# Substitutions in a nanobody directed at a Pleosporales cupin protein

The starting design was a 116-residue nanobody modelled against a cupin type-1 domain-containing protein from Pleosporales. It met the target with all three CDR loops and part of its framework.

Target sequence: MQTTSLKALVIALAIGTTQAAPTAAELITTPTHLERYRKILADASGEKLLPEPELSKATIWDFSQSTGNIIGSNGGHVSGIDPQSFPFIFDADFNVNYATAGPCGILLPHIHPRANEFFTTIDNEFTVGTRLEIGVFGPNNPEYVHKLPKDSGTLFPQGSIHWQINDSQNCKPSTAVVFLTSSDPGSTAVLQEPVDASMAKRLLGRADFEQVRAITPPHIVKLLDKCFERCNIA

Starting nanobody: EVQLVESGGGLVQAGGSLRLSCAASGSVSRILETGWYRQAPGKQRVVVASIINGIYLAYSNSVKGRFTISRDNAKNTVYLQMNSLKPEDTAVYYCWLEEEDVDDYWGQGTQVTVSS

Folding the sequences together gives this model.
């Protein structure tokens, strides 16, 4: 009875000898970058690269996959690099988001507590707002609003309150590539109830925005309402 | 309050040119975007050309290379130079301006008719 159980256990362990990706706990307890990269990229010997397809899975992030992506309702979708499923980014001190906003899609006012953000437009325009910390302008705390044409970008300093809307006049999608100065930048919603973590990190379409209209700053509501009317968004 | 007045529309043969003007009057603050829309009979109003942040010029694909948007800041006037006009350019052309407080202002429209 016990010998049969032991043989079955040994067979199962032998089948499981492939190079499993390191866990977060393993990386945190590994003292050097060199050793962490070895755990991520080296085969069982520690002296050669992982075989394919494991090497490609360890070194290539697919922004189209659902894991680590934030998918808005009708507002579009945001894809970020997930350090749990892509440990290669663990030590990188940066992250990248790929956002495709549908017409009138909005990222509500938010903050990245651990990162600066550089927001880069690719193929269309965005309207963005930025409010810096108190003290930059003496007693005043102004917001500045810009339209970003395609092939442009702006900095959202760490801790700044910022928001982004695809209110482009052509009513087409708009793509942004976002650079963040932490592999784990975080996100803090600025608006009160009913905004939760899911809504704070999503590109909201009209249906989701209607749930938070009452708590959204009036100038943002005006921008969206003009966009909804112009682009015939129900 | 800002008022926009278009001028320069009219009837022109295919291959011809027109220059539309849009004069802004009143107290104009920082402009986020300004430009031209057009509306053909039975169609929706669509963007033709715009100036973003006073610097970036944007054109619809249907007018690229034929139309040129420009602005004279001293006169608070935006222009649309329309060359190589086609019958499908026939529409009412509307001047449009969005200010930093996100208010929109529209002109009354000027008719452009391109005969074949």

Numbering is sequential along each chain, and residues are the binder's unless labelled as the target's. CDR1 and CDR2 lay along the target strand bearing V145, H146 and K147 and reached the adjoining P149. Framework residues Y37 and V47, with W96 of CDR3, gathered around target loop residue Q169, while CDR3 extended to the target's helical H219, K222, L223 and K226.

None of these binders was made or assayed, so all structures and outcomes are predictions. Each step altered the best design so far, called the incumbent.

Step 1. Y56Q/E98T replaced a CDR2 tyrosine resting on target P149 and a CDR3 glutamate that formed salt bridges with target K147 and K226, close to the target's like-charged D167. The resulting sequence was predicted to bind more loosely and was dropped. It could not be placed reliably, but the loss of ring packing, charge pairing or both may have been responsible.

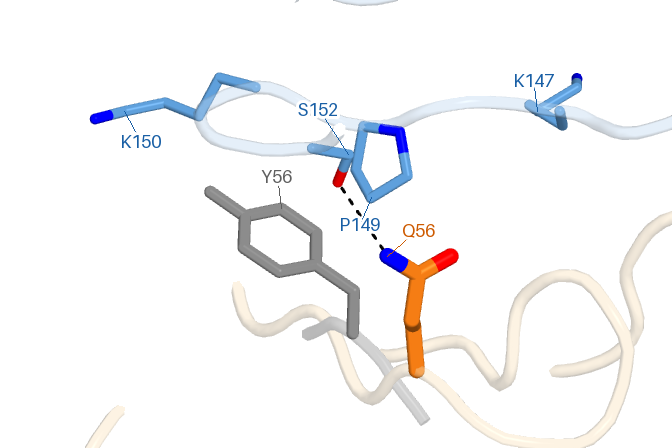
Y56Q beside target K147, P149, K150 and S152, with the old side chain gray, the new one orange and target residues blue. Dashes in these pictures mark polar contacts in a single prediction; the text follows the consensus of the predictions, so the two can differ.

Step 2. L32G/D103E removed a CDR1 side chain lying against target V145 and K147 and lengthened the CDR3 acid paired with target K222. This left the modelled hold looser than the incumbent's, with no dependable pose. Glycine offers no side chain for packing and adds flexibility, a plausible cost that could not be separated from the effect of D103E.

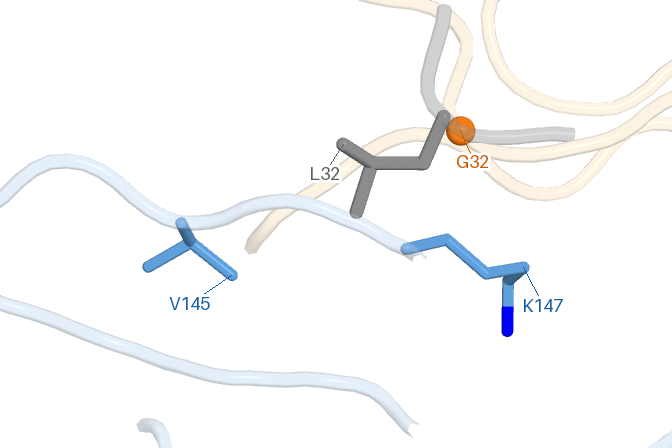
L32G with target V145 and K147.

Step 3. W96H/D104Y changed the tryptophan against target Q169 and an aspartate that formed a salt bridge with target K226. Computationally, this binder compared unfavorably with the incumbent. Its position was uncertain, though a smaller ring at 96 and a missing charge at 104 were both possible causes.

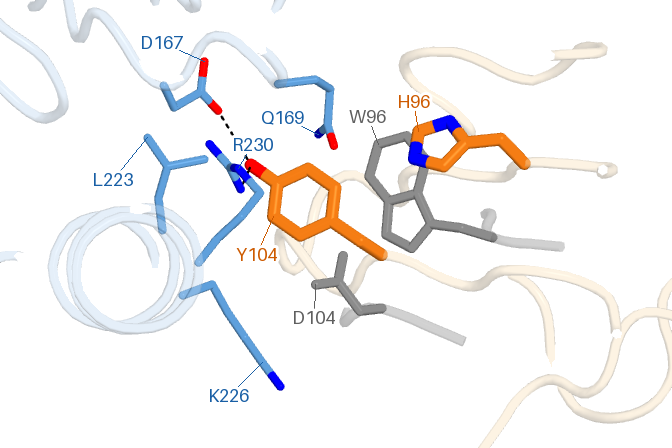
W96H/D104Y with target D167, Q169, L223, K226 and R230.

Step 4. R30Q/V102F replaced a CDR1 arginine hydrogen-bonded to target H146 and the V145 backbone, and a CDR3 valine touching target H219, K222 and L223. The variant's predicted hold was stronger, and it became the incumbent. Q30 made no lasting contact. F102 kept the valine's contacts, including a backbone hydrogen bond to target K226, and also reached target V145, while the D101 backbone gained a hydrogen bond to target K222. The larger ring may have filled this partly nonpolar patch better, although this step alone could not assign the credit.

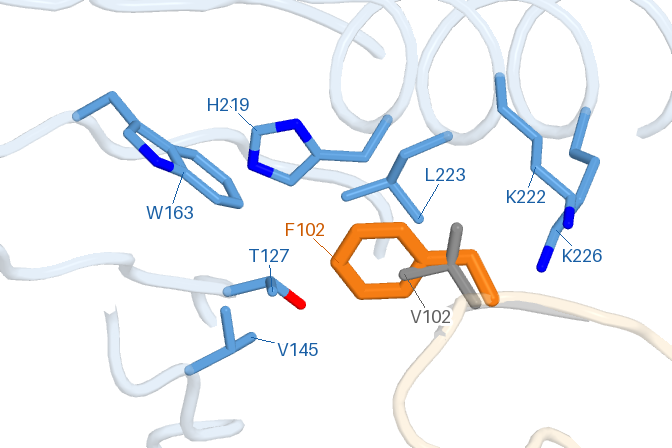
V102F among target V145, W163, H219, K222, L223 and K226.

Step 5. I52L/A58V altered two CDR2 residues: I52 lay on target K147 and P149, and A58 had no consistent partner. The new sequence was computed to bind more tightly and was carried forward. L52 kept both contacts and added target E125, which V58 grazed. L32 also gained packing against target V145, and E33 in CDR1 a hydrogen bond to target Q169. Together the substitutions probably seated the loops more snugly.

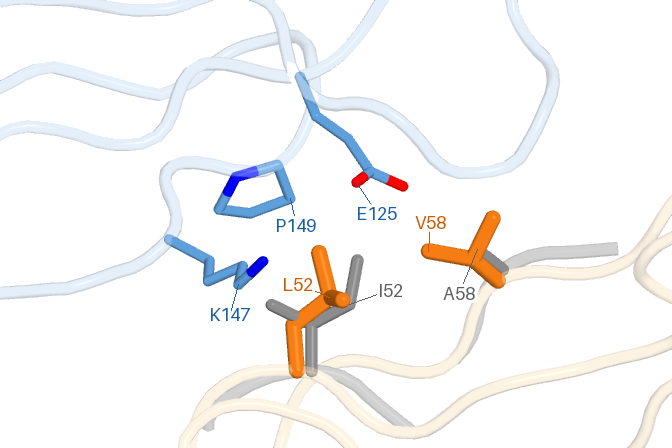
I52L/A58V with target E125, K147 and P149.

Step 6. D103G/D104N neutralized the aspartates paired with target K222 and K226, respectively. The pair left the expected hold far looser than the incumbent's. No trustworthy placement emerged, but these helical lysines likely favored acidic partners, and glycine may also have made CDR3 more mobile.

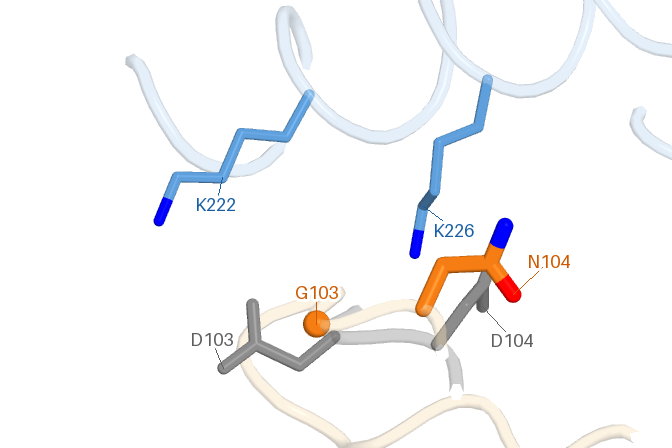
D103G/D104N with target K222 and K226.

Step 7. E98Y/F102Y/D104N changed the glutamate bridging target K147 and K226, the aspartate paired with target K226, and the phenylalanine, which by then lay against target V145, W163, H219 and L223. In the computation, this binder compared very unfavorably with the incumbent, and its contacts were unresolved. Removing two acids and bringing a hydroxyl into a partly nonpolar site could each have contributed.

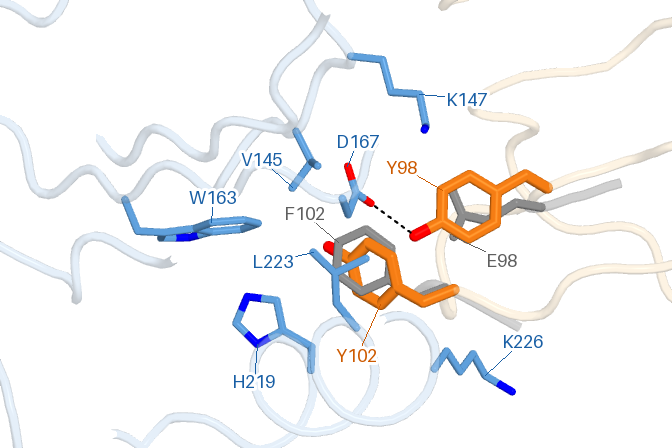
E98Y and F102Y with target V145, K147, W163, H219, L223 and K226.

Step 8. S29K/N53D/E99D changed two residues without stable contacts, S29 in CDR1 and E99 in CDR3, along with N53 in CDR2, which touched target K147 and hydrogen-bonded to its backbone. The variant's modelled hold was stronger, and all three substitutions were kept. D53 preserved those contacts and added a hydrogen bond to target H146, while K29 and D99 remained unengaged. The L32 and E33 contacts gained in step 5 disappeared. A carboxylate is a good acceptor for histidine, which may explain the gain, but N53D was not tried alone.

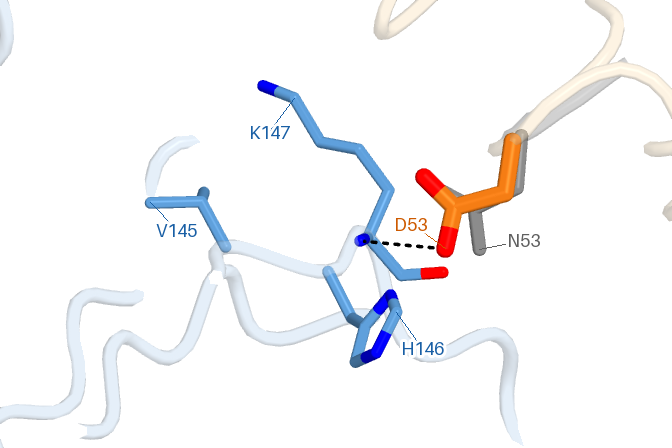
N53D with target V145, H146 and K147.

Step 9. W96S/D103K removed the ring against target Q169 and reversed the charge facing target K222. This sequence was predicted to bind far more loosely and was discarded. With no credible pose, lost packing and repulsion between lysines both remained possible explanations.

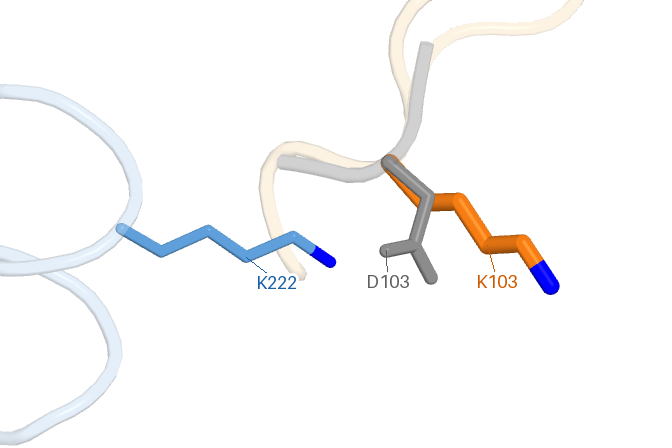
D103K with target K222.

Step 10. E33Y/D104W put aromatic residues in place of two acids. E33 had paired with target K147, despite the nearby negative charge of target E125, and D104 with target K226. The substitutions left the computed hold much looser than the incumbent's, and the binder's placement unclear. Bulky neutral rings presumably could not make up for the salt bridges.

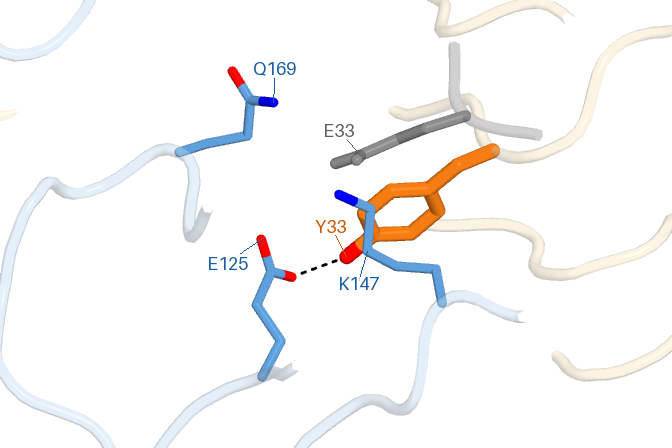
E33Y with target E125, K147 and Q169.

Step 11. Q30R restored the original arginine where glutamine had no persistent contact. Computationally, this binder bound comparably to the incumbent, so Q30 stayed. R30 hydrogen-bonded to the backbone of target V145, and L32 again touched that residue, without evident benefit. This suggested that V102F had supplied the gain in step 4.

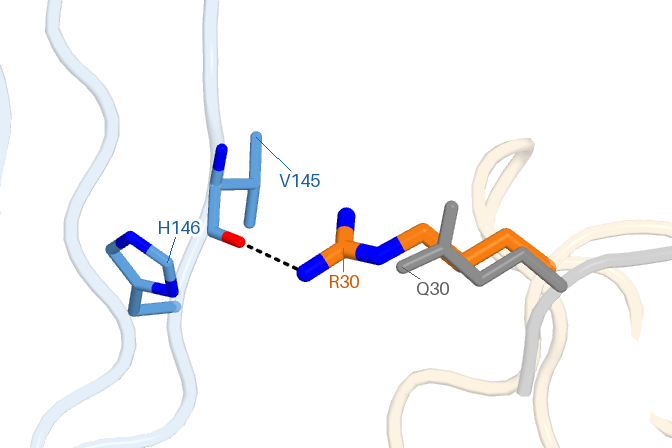
Q30R with target V145 and H146.

Step 12. I55G removed a CDR2 side chain that had no regular contact with the target. The variant's predicted hold was stronger, and it became the incumbent. G55 made no steady contact either, but L32 regained its packing against target V145, and E33 its hydrogen bond to target Q169. The effect was probably indirect, since glycine permits backbone shapes that could let neighboring loops settle.

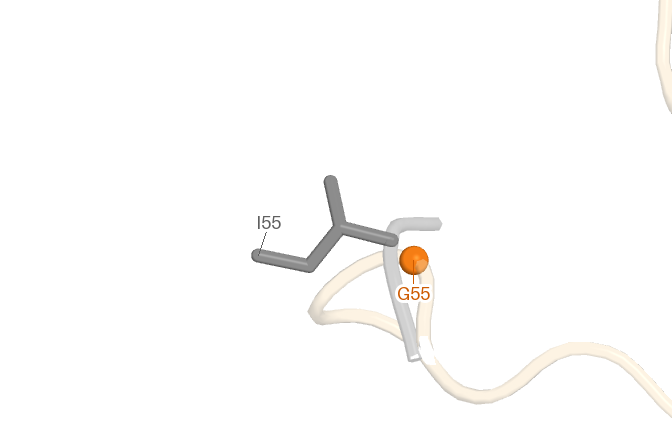
I55G, with no target residue near enough to be drawn.

Step 13. D53N/V58K replaced the aspartate hydrogen-bonded to target H146 and the K147 backbone, and the valine brushing target E125. The sequence was modelled as binding more loosely and was not kept. K58 formed a salt bridge with target E125 and a hydrogen bond to target Q169, whereas N53 bonded only to the target V145 backbone. L32, E33 and L52 lost their packing against target K147, Q169 and E125, respectively. The new polar contacts apparently did not repay these losses.

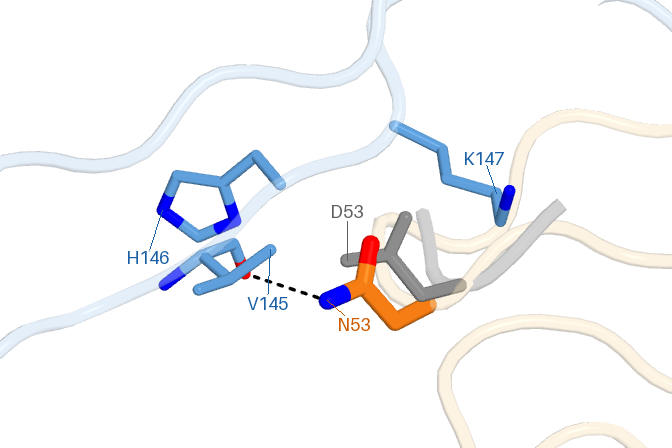
D53N with target V145, H146 and K147.

Step 14. F102L shrank the side chain lying against target V145, W163, H219 and L223. It left the predicted hold looser than the incumbent's. L102 retained target H219 and L223 and the backbone bond to target K226, but missed target V145 and W163. Like the original valine, leucine seemed too small to span from helix to strands.

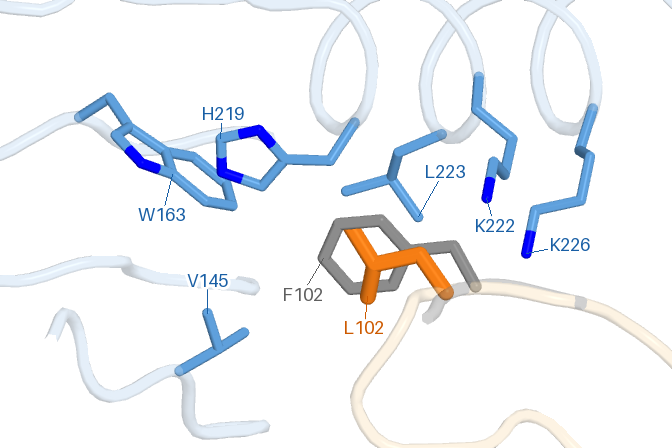
F102L among target V145, W163, H219, K222, L223 and K226.

Step 15. E98D/F102H shortened the acid between target K147 and K226 and replaced the ring touching target V145, W163, H219 and L223. The binder's computed binding compared very unfavorably with the incumbent's, and no reliable arrangement was found. Aspartate may have lacked the reach for both lysines, or histidine may have been too polar for the patch.

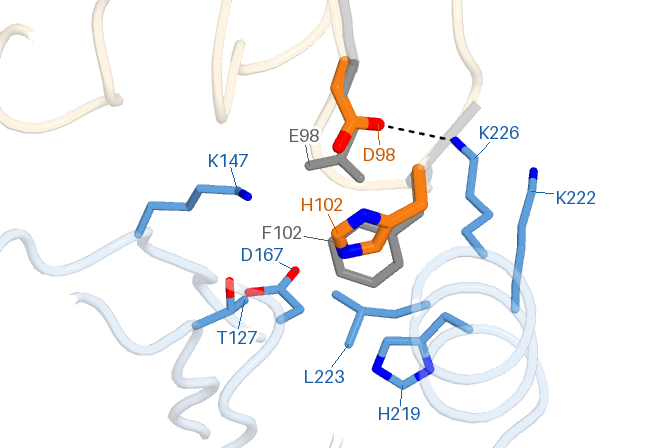
E98D/F102H with target K147, D167, H219, L223 and K226.

Step 16. W96S, this time alone, replaced the tryptophan resting on target Q169. The variant's expected hold was far weaker, and the incumbent stood. S96 had no stable target contact. The size of the loss suggested that the indole also braced the binder's own surface. It also meant that step 9 could not be blamed specifically on D103K.

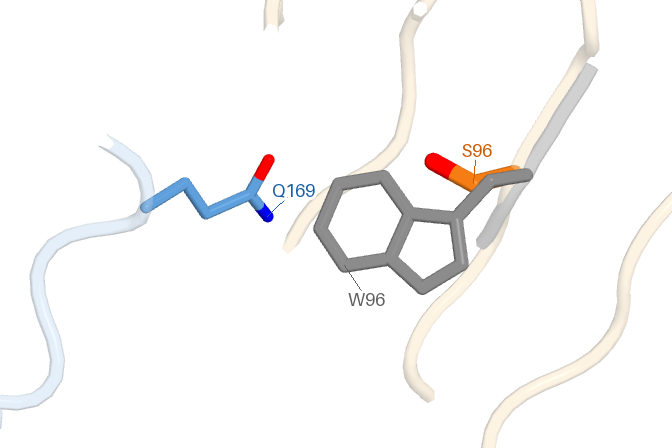
W96S with target Q169.

Step 17. D53Y/D103E changed the aspartate bonded to target H146 and the K147 backbone, and the one paired with target K222. This sequence was predicted to bind far more loosely and was dropped. E103 kept the salt bridge, but Y53 found no steady partner, L32 lost target V145, and E33 lost target Q169. These contacts pointed toward disruption by the tyrosine, although D103E, also present in step 2, could not be cleared.

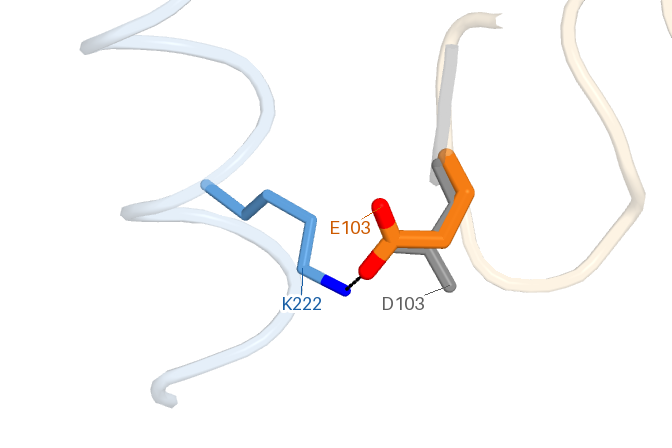
D103E with target K222.

The best design overall came from step 12 and carried S29K/R30Q/I52L/N53D/I55G/A58V/E99D/V102F. Its predicted binding was far better than that of the starting design, and its interface was modelled with confidence.

Final nanobody: EVQLVESGGGLVQAGGSLRLSCAASGSVKQILETGWYRQAPGKQRVVVASILDGGYLVYSNSVKGRFTISRDNAKNTVYLQMNSLKPEDTAVYYCWLEDEDFDDYWGQGTQVTVSS

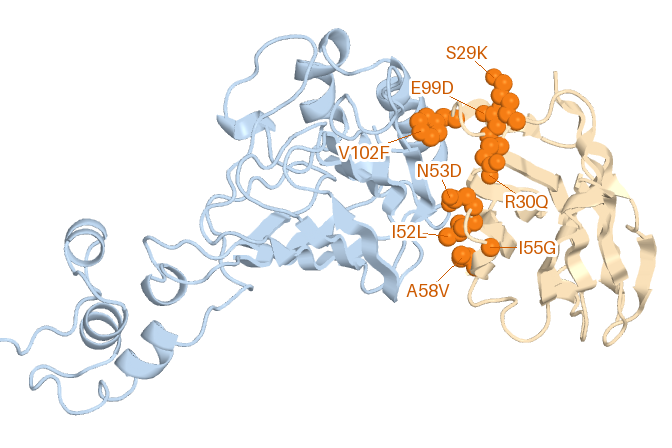
The final complex, with the target pale blue, the binder pale orange and side chains that differ from the start as orange spheres.

For this target, the predictions favored acids facing its lysines: E33 and E98 at target K147, E98 and D104 at target K226, and D103 at target K222. Every variant altering these acids fared worse, though each also carried another substitution. Single substitutions gave firmer support to two large aromatics, W96 against target Q169 and F102 across target V145, W163, H219 and L223.

The favored design also packed L32, L52 and Y56 along the target stretch from V145 to P149, and Y37 and V47 around target Q169. It had a small hydrogen-bond acceptor, D53, at target H146, and a glycine at position 55. The predictions argued against shrinking W96 or F102, neutralizing the interface acids or swapping them for bulky rings, and adding a salt bridge at the expense of existing packing and hydrogen bonds.